# Minibinder design against a dihydropteridine diphosphokinase

The target is 2-amino-4-hydroxy-6-hydroxymethyldihydropteridine diphosphokinase from Chromatiaceae.

Target sequence: MKDYYIGLGCNLNPARGTRAMLEALLDLAPEIGISRIVATAPVGVVTDALYYNAVVRLRSPEEPATLKTRLIAIETRLGRNRDRCGRACPELPADLDILCCLTPGAHPVLADLPPEPFFQPLILELWAALGLRLPCSPLPVATGIPLLVHGQCCGLQTVFAFHVPACRAVGAARWLSG

Starting binder: MSKKRLTFKEFKEYVGKMRPVIEKEFPILYDLSKNSDLADDEKVSPDTDAFFRKVYRYYLRNYGR

Here is the predicted structure of the unmutated complex.
Amino acid sequence: MKDYYIGLGCNLNPARGTRAMLEALLDLAPEIGISRIVATAPVGVVTDALYYNAVVRLRSPEEPATLKTRLIAIETRLGRNRDRCGRACPELPADLDILCCLTPGAHPVLADLPPEPFFQPLILELWAALGLRLPCSPLPVATGIPLLVHGQCCGLQTVFAFHVPACRAVGAARWLSG
Amino acid sequence: MSKKRLTFKEFKEYVGKMRPVIEKEFPILYDLSKNSDLADDEKVSPDTDAFFRKVYRYYLRNYGR
């Protein structure tokens, strides 16, 4: 079992795109931890489009390569076409990237931090909220943006165990119905 | 920056000299550089080196193209 930290990015209908990514991640795991959802200015790209960014903690027994394949499938389903747009495309309808992977209960080290400045404040806040020892000083976090996912609010603050209420039916289909 | 891509050693030296830009764009590297030994070498812990290399690869994707 591993704790995956997944970076989310979307600049095409960013509220809708971010919601769709969170719903898809709930199909992969019964519960997820969700950081604040923040609006960020693009860095190192030729676009004025505003991004929504977030970090998700997802617990999975799968190896990184297998999870990566699932994340690529989600991105494709949500309209990302790497072959058509190439690196010149300014639109990003869904970006799901594995930032790091921790053994459950392990404290992160500096090498576990993503290099992206816009993910660093979010993952540090998430680790602190989990009671983990931080590898560096926390960074200021922008105001969270509220979002409804299956009728439940997230994005204003870090939330854990975000899931669809259980019913007597079993399996991933319950996550889609909530 | 020029179109010529910096080596990792040159990037570390660059980070040590560009404090105002580094503080804004790379706040964690800025904090680490204030503790002094990043520009040179093998006194840096393996953990810090691994993070620095990760940031270097990010720089290459965003500034070296």

Nothing here is measured: every structure and outcome is a computed prediction.

## Helix 4 and the surrounding binder

Variant 1. Binder Glu25 grazes the target's Pro117, while Phe51, in helix 4, rests against target Leu110 and Leu113. What does E25V+F51Y do?

Prediction: Binding is essentially unchanged, so the starting sequence remains the working design. Tyr51 keeps both leucine contacts and hydrogen-bonds to target Gln120, but binder Ile28 loses Gln120 and Thr48 loses Leu110. Gains and losses may cancel.

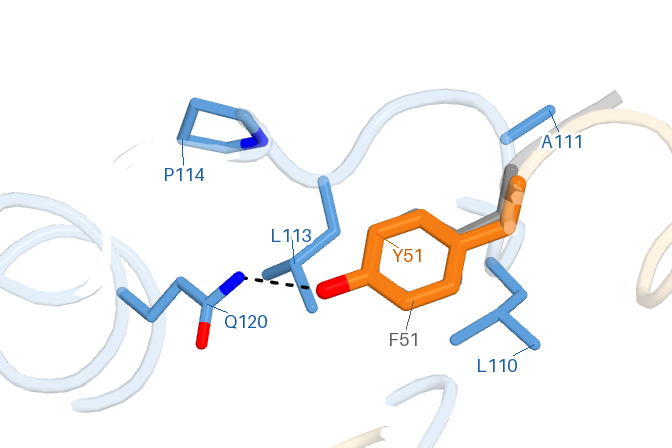
F51Y near target Leu110, Leu113 and Gln120, with the old side chain gray, the new one orange and target residues blue. Throughout, dashed lines are the polar contacts of just the one model drawn; only those that persist from model to model count as bonds in the text.

Variant 2. Neither Tyr14 in helix 1 nor Pro46 in helix 4 consistently touches the target. How does Y14K+P46E fare?

Prediction: It is expected to be a much stronger binder and becomes the working design. Both new residues stay off the target, yet binder Phe26 gains contact with target Pro117, and binder Tyr63 with target Val43. Thr48 loosens from target Leu110. The mutations may adjust the binder's shape, though their separate roles are unknown.

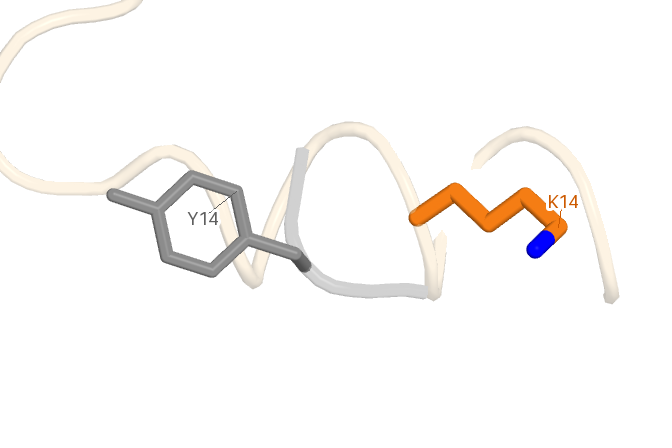
Y14K, with no target residue close enough to draw.

Variant 3. Binder Glu25 skims target Pro117, Phe26 lies against it, and Phe51 meets the two target leucines. What follows from E25S+F26W+F51Q?

Prediction: Predicted binding is sharply reduced, with no reliable placement on the target. Polar glutamine may suit the leucines poorly, or tryptophan may crowd the proline, but no single mutation can be blamed.

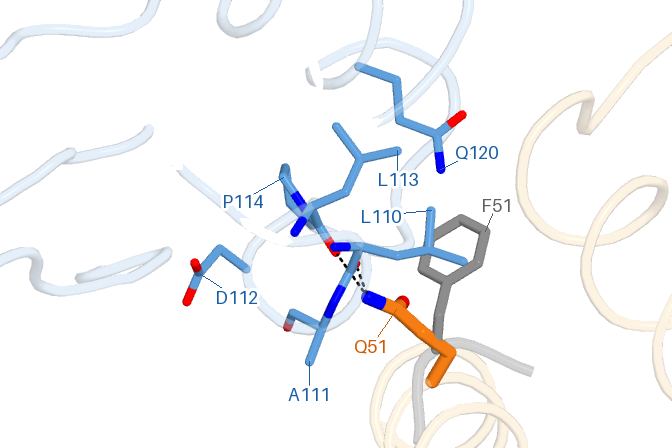
F51Q beside target Leu110, Leu113 and Gln120.

Variant 4. Lys3, near the binder's N-terminus, has no lasting target contact. Does reversing its charge with K3E matter?

Prediction: Predicted binding is about the same, and the mutation is not kept. Glu3 also stays clear of the target, which probably explains the tolerance.

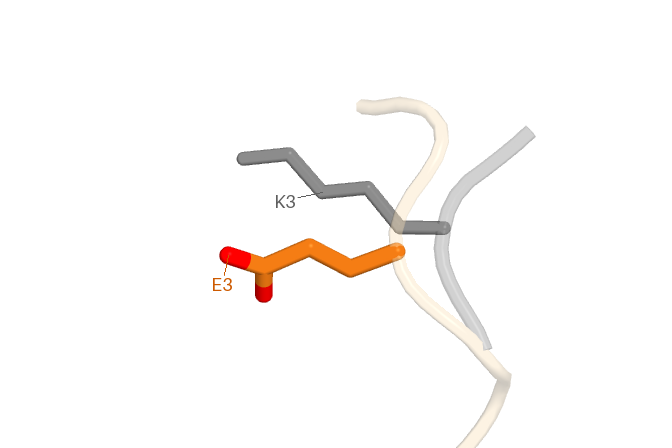
K3E, with no target residue in drawing range.

Variant 5. E25P+F51M replaces the glutamate at the edge of target Pro117 and the ring against target Leu110 and Leu113. What is the effect?

Prediction: This is a far poorer predicted binder, and its position on the target is uncertain. Proline could disturb helix 2, while methionine, although hydrophobic, lacks phenylalanine's rigid, flat face. Either might be responsible.

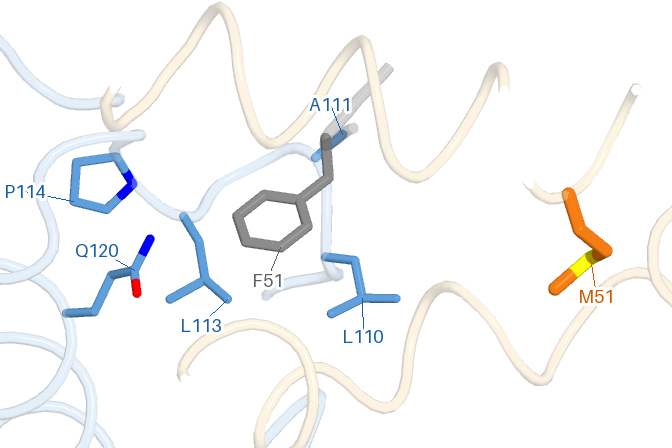
F51M overlaid on the working design's pose, near target Leu110, Leu113 and Gln120.

## Outside the contact surface

Variant 6. Asp37 sits in a binder loop without a steady target partner. What happens with the charge reversal D37K?

Prediction: Predicted binding is improved, and D37K joins the working design. Lys37 has no steady partner either, so contacts do not explain the gain.

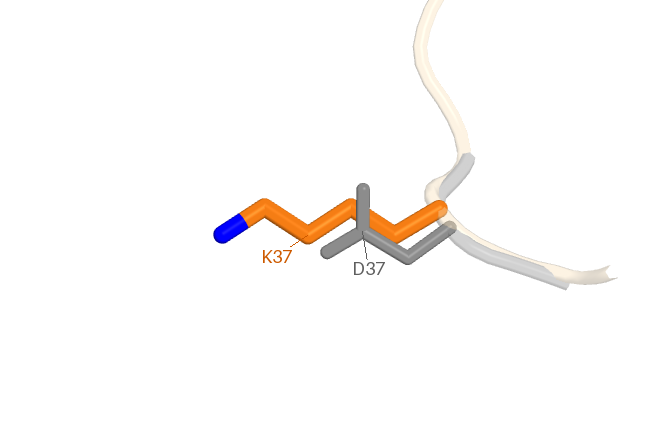
D37K, with no target residue near enough to show.

Variant 7. Phe8 and Val15 in helix 1 and Asp31 in helix 3 all lack regular target contact. How does the binder respond to F8Y+V15I+D31S?

Prediction: It is expected to be a much weaker binder, with no dependable bound arrangement. Since no direct contact is mutated, the added hydroxyl or extra bulk in helix 1 may upset the binder's own packing.

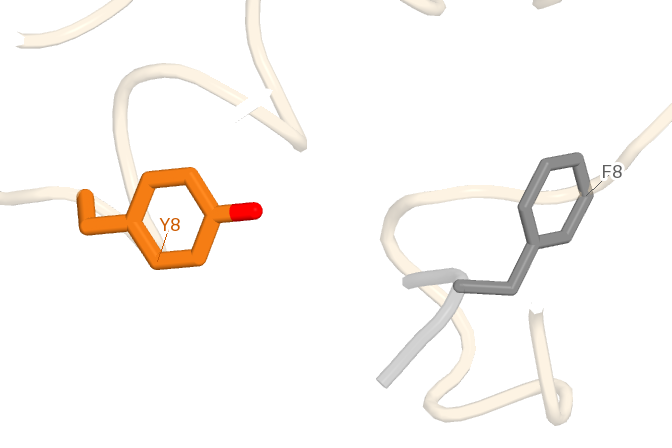
F8Y overlaid on the working design's pose, with no target residue in drawing range.

## Facing the target's Gln120 and proline-rich loop

Variant 8. Binder Ile28, in helix 3, nestles against target Gln120, Cys136 and Leu139. Tyr58, in helix 4, covers target Pro115, Glu116 and Pro117. What does I28F+Y58M bring?

Prediction: Predicted binding is greatly reduced, and the complex cannot be modelled with confidence. Phenylalanine may be too large for the isoleucine's space, and methionine gives up an aromatic ring, a common partner for prolines. The two effects cannot be separated.

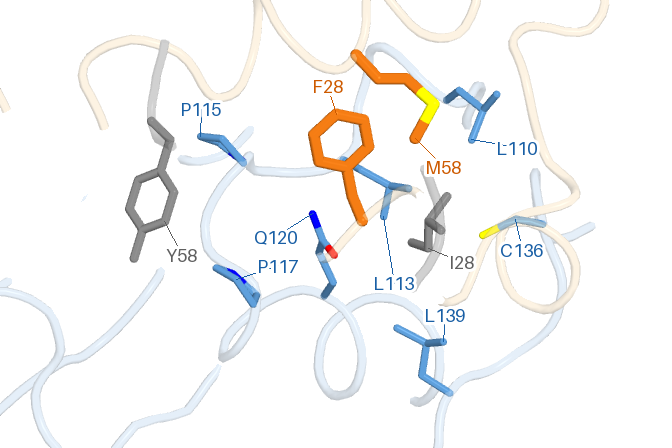
I28F+Y58M overlaid on the working design's pose, with target Pro115, Pro117, Gln120, Cys136 and Leu139.

Variant 9. Binder Phe51 still leans on target Leu110 and Leu113. What does F51Y do by itself?

Prediction: The variant is a poorer predicted binder. Tyr51 retains the leucines and again hydrogen-bonds to target Gln120, while binder Ile28 again loses that residue. The new bond apparently does not repay the lost packing or the cost of taking a hydroxyl out of water. Variant 1's neutral result may reflect its second mutation or its earlier background.

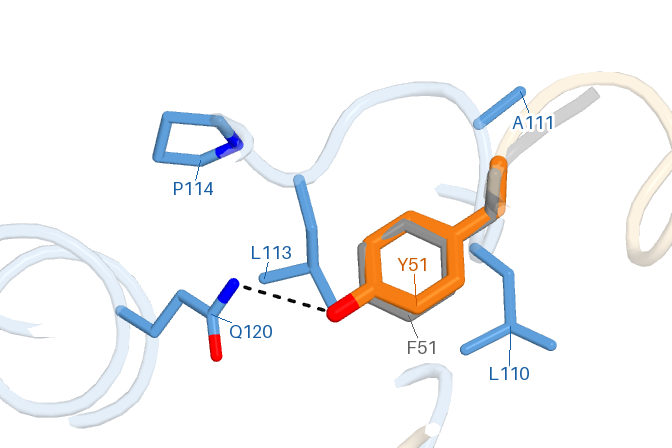
F51Y among target Leu110, Leu113 and Gln120.

## The rim of the interface

Variant 10. Binder Ser33 has no steady target contact, and Thr48 only brushes target Leu110. Does S33Y+T48V make a difference?

Prediction: Predicted binding is effectively unchanged, and neither mutation is retained. Tyr33 finds no partner, and Val48, similar in size to threonine, still only brushes the leucine. The added hydrophobic surface seems to go unused.

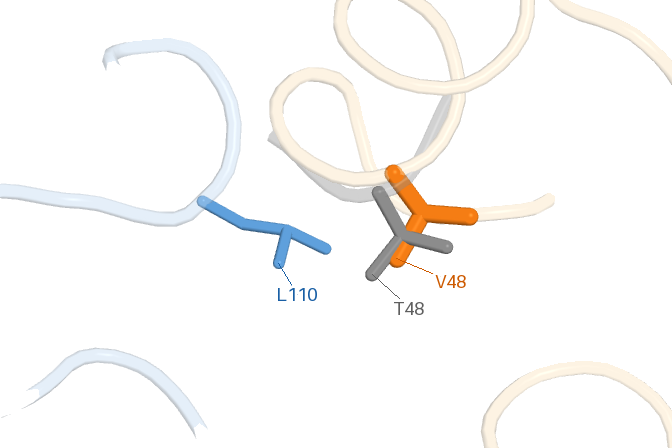
T48V next to target Leu110.

Variant 11. Asn62, late in helix 4, makes glancing contact with target Val43. What comes of N62Y?

Prediction: This is neither a better nor a poorer predicted binder, so Asn62 stays. Tyrosine's contact is just as slight, suggesting that a larger side chain finds little to pack against here.

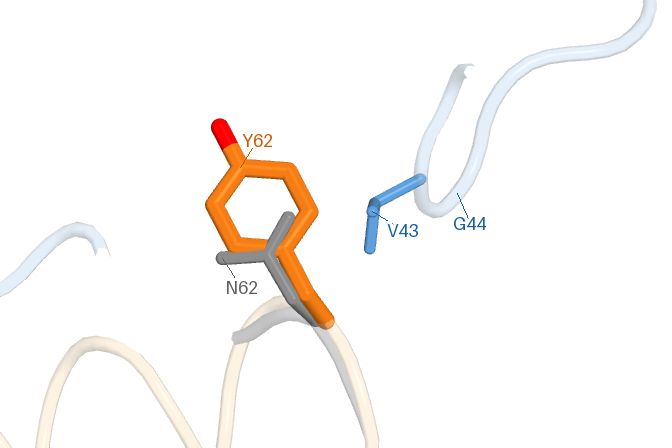
N62Y near target Val43 and Gly44.

Variant 12. Binder Glu25 borders target Pro117, and Tyr58 lies along target Pro115 to Pro117. How does E25L+Y58F perform?

Prediction: A much weaker binder is expected, with no trustworthy pose. Phenylalanine preserves the ring, so tyrosine's hydroxyl may matter, or Leu25 may be disruptive. Valine was tolerated at position 25 in variant 1, which points tentatively toward position 58.

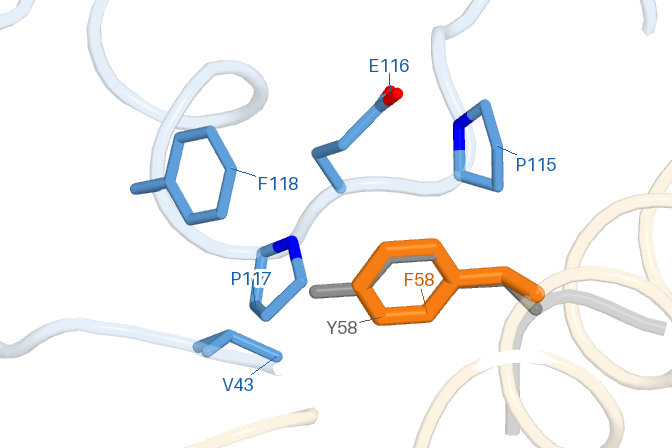
Y58F beside target Val43, Pro115, Glu116, Pro117 and Phe118.

Variant 13. Binder Asp31 makes no sustained contact with the target. What does D31S do alone?

Prediction: Predicted binding holds level, and the working design stays as it is. Ser31 remains off the target. Variant 7's decline therefore probably involves F8Y, V15I or the combination.

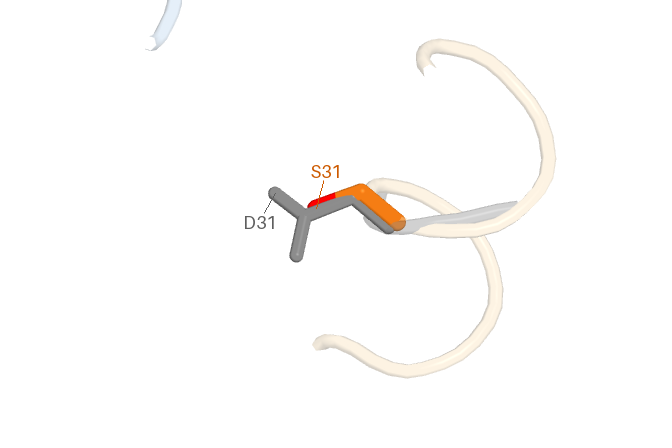
D31S, with no target residue close enough to draw.

Variant 14. Binder Lys3 and Ile22 have no steady target contacts, and Ala50 in helix 4 just reaches target Ala111. What is the result of K3E+I22V+A50R?

Prediction: It is a better predicted binder, and all three mutations enter the working design. Arg50 now packs against target Ala111, plausibly using its long hydrocarbon stem, while Glu3 and Val22 stay away from the target. K3E alone was neutral earlier, so A50R is a reasonable explanation, but I22V could also contribute.

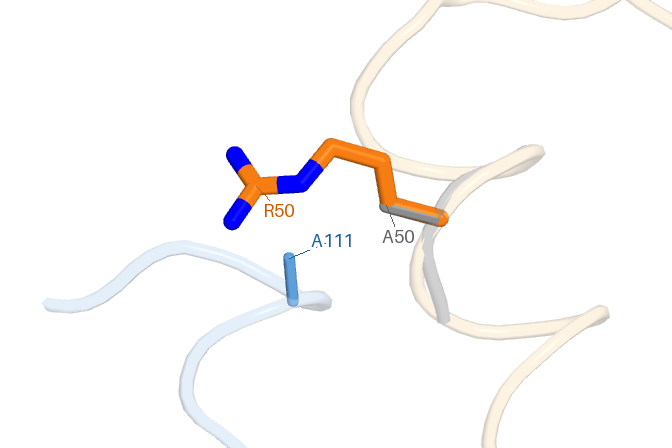
A50R beside target Ala111.

## Around the target's Leu110 and Leu139

Variant 15. Binder Ile28 fits against target Gln120, Cys136 and Leu139, and Thr48 grazes target Leu110. What happens when I28Y+T48W puts rings at both sites?

Prediction: Predicted binding is strongly reduced, and no convincing complex emerges. Crowding at either site is plausible. Both aromatic replacements of Ile28 accompany large losses, although neither is tested alone.

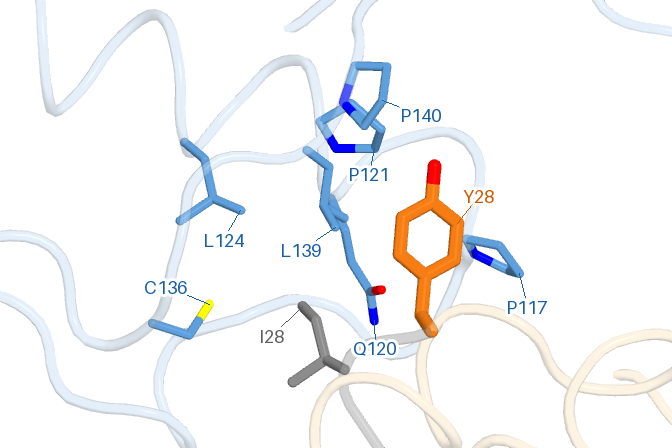
I28Y overlaid on the working design's pose, near target Gln120, Leu124, Cys136 and Leu139.

Variant 16. Leu32 in the binder's helix 3 touches target Leu110, whereas Tyr63 by now has no steady target partner. What does L32F+Y63L do?

Prediction: The variant is expected to be a weaker binder and is set aside. Phe32 loses the Leu110 contact, and Leu63 only skims target Val43. The ring may fit less well than a branched leucine, though Y63L may share the blame.

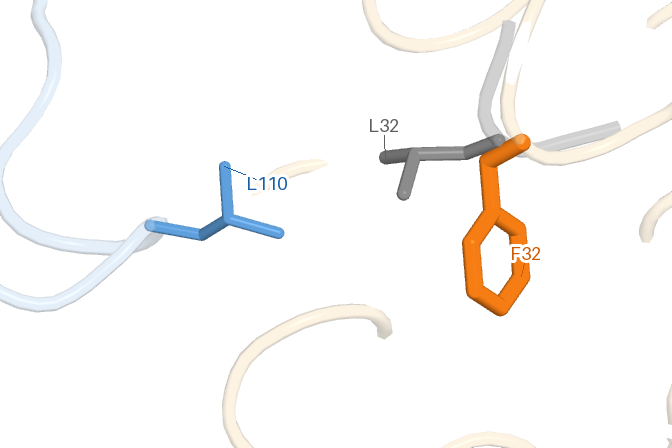
L32F near target Leu110.

## The resulting complex

The best design is variant 14, which carries K3E+Y14K+I22V+D37K+P46E+A50R. It is a far better predicted binder than the starting sequence, and its interface is modelled with confidence.

Final binder: MSEKRLTFKEFKEKVGKMRPVVEKEFPILYDLSKNSKLADDEKVSEDTDRFFRKVYRYYLRNYGR

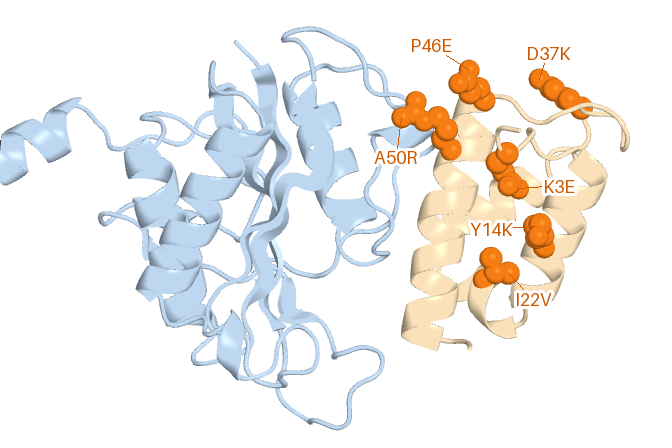
The whole final complex, with the target pale blue, the binder pale orange and side chains that differ from the start as orange spheres.

## What this target wants from a binder

The predictions favor a largely hydrophobic face formed by binder helices 3 and 4. Phenylalanine at 51 covers target Leu110 and Leu113, helped by leucine at 32 against Leu110. A compact, branched isoleucine at 28 meets target Gln120, Cys136 and Leu139, with binder Pro27 also touching Leu139. The target's Pro115 to Pro117 stretch is matched by tyrosine at 58, flanked by binder Val55 and Phe26.

Polar side chains hold the target's backbone: binder Asp47 hydrogen-bonds to Leu110 and Ala111, and binder Lys54 to Ala111 and Leu113. Neither is mutated here, so their importance is inferred from the structure. A long side chain such as arginine at 50 adds packing on target Ala111.

Away from the interface, the models favor Lys37 and the pairing of Lys14 with Glu46. They disfavor tyrosine at 51, despite its extra hydrogen bond. On the less direct evidence of combined mutations, they also argue against losing the ring at 51, replacing Tyr58, putting aromatics at 28 or 32, and enlarging Phe8 and Val15 together.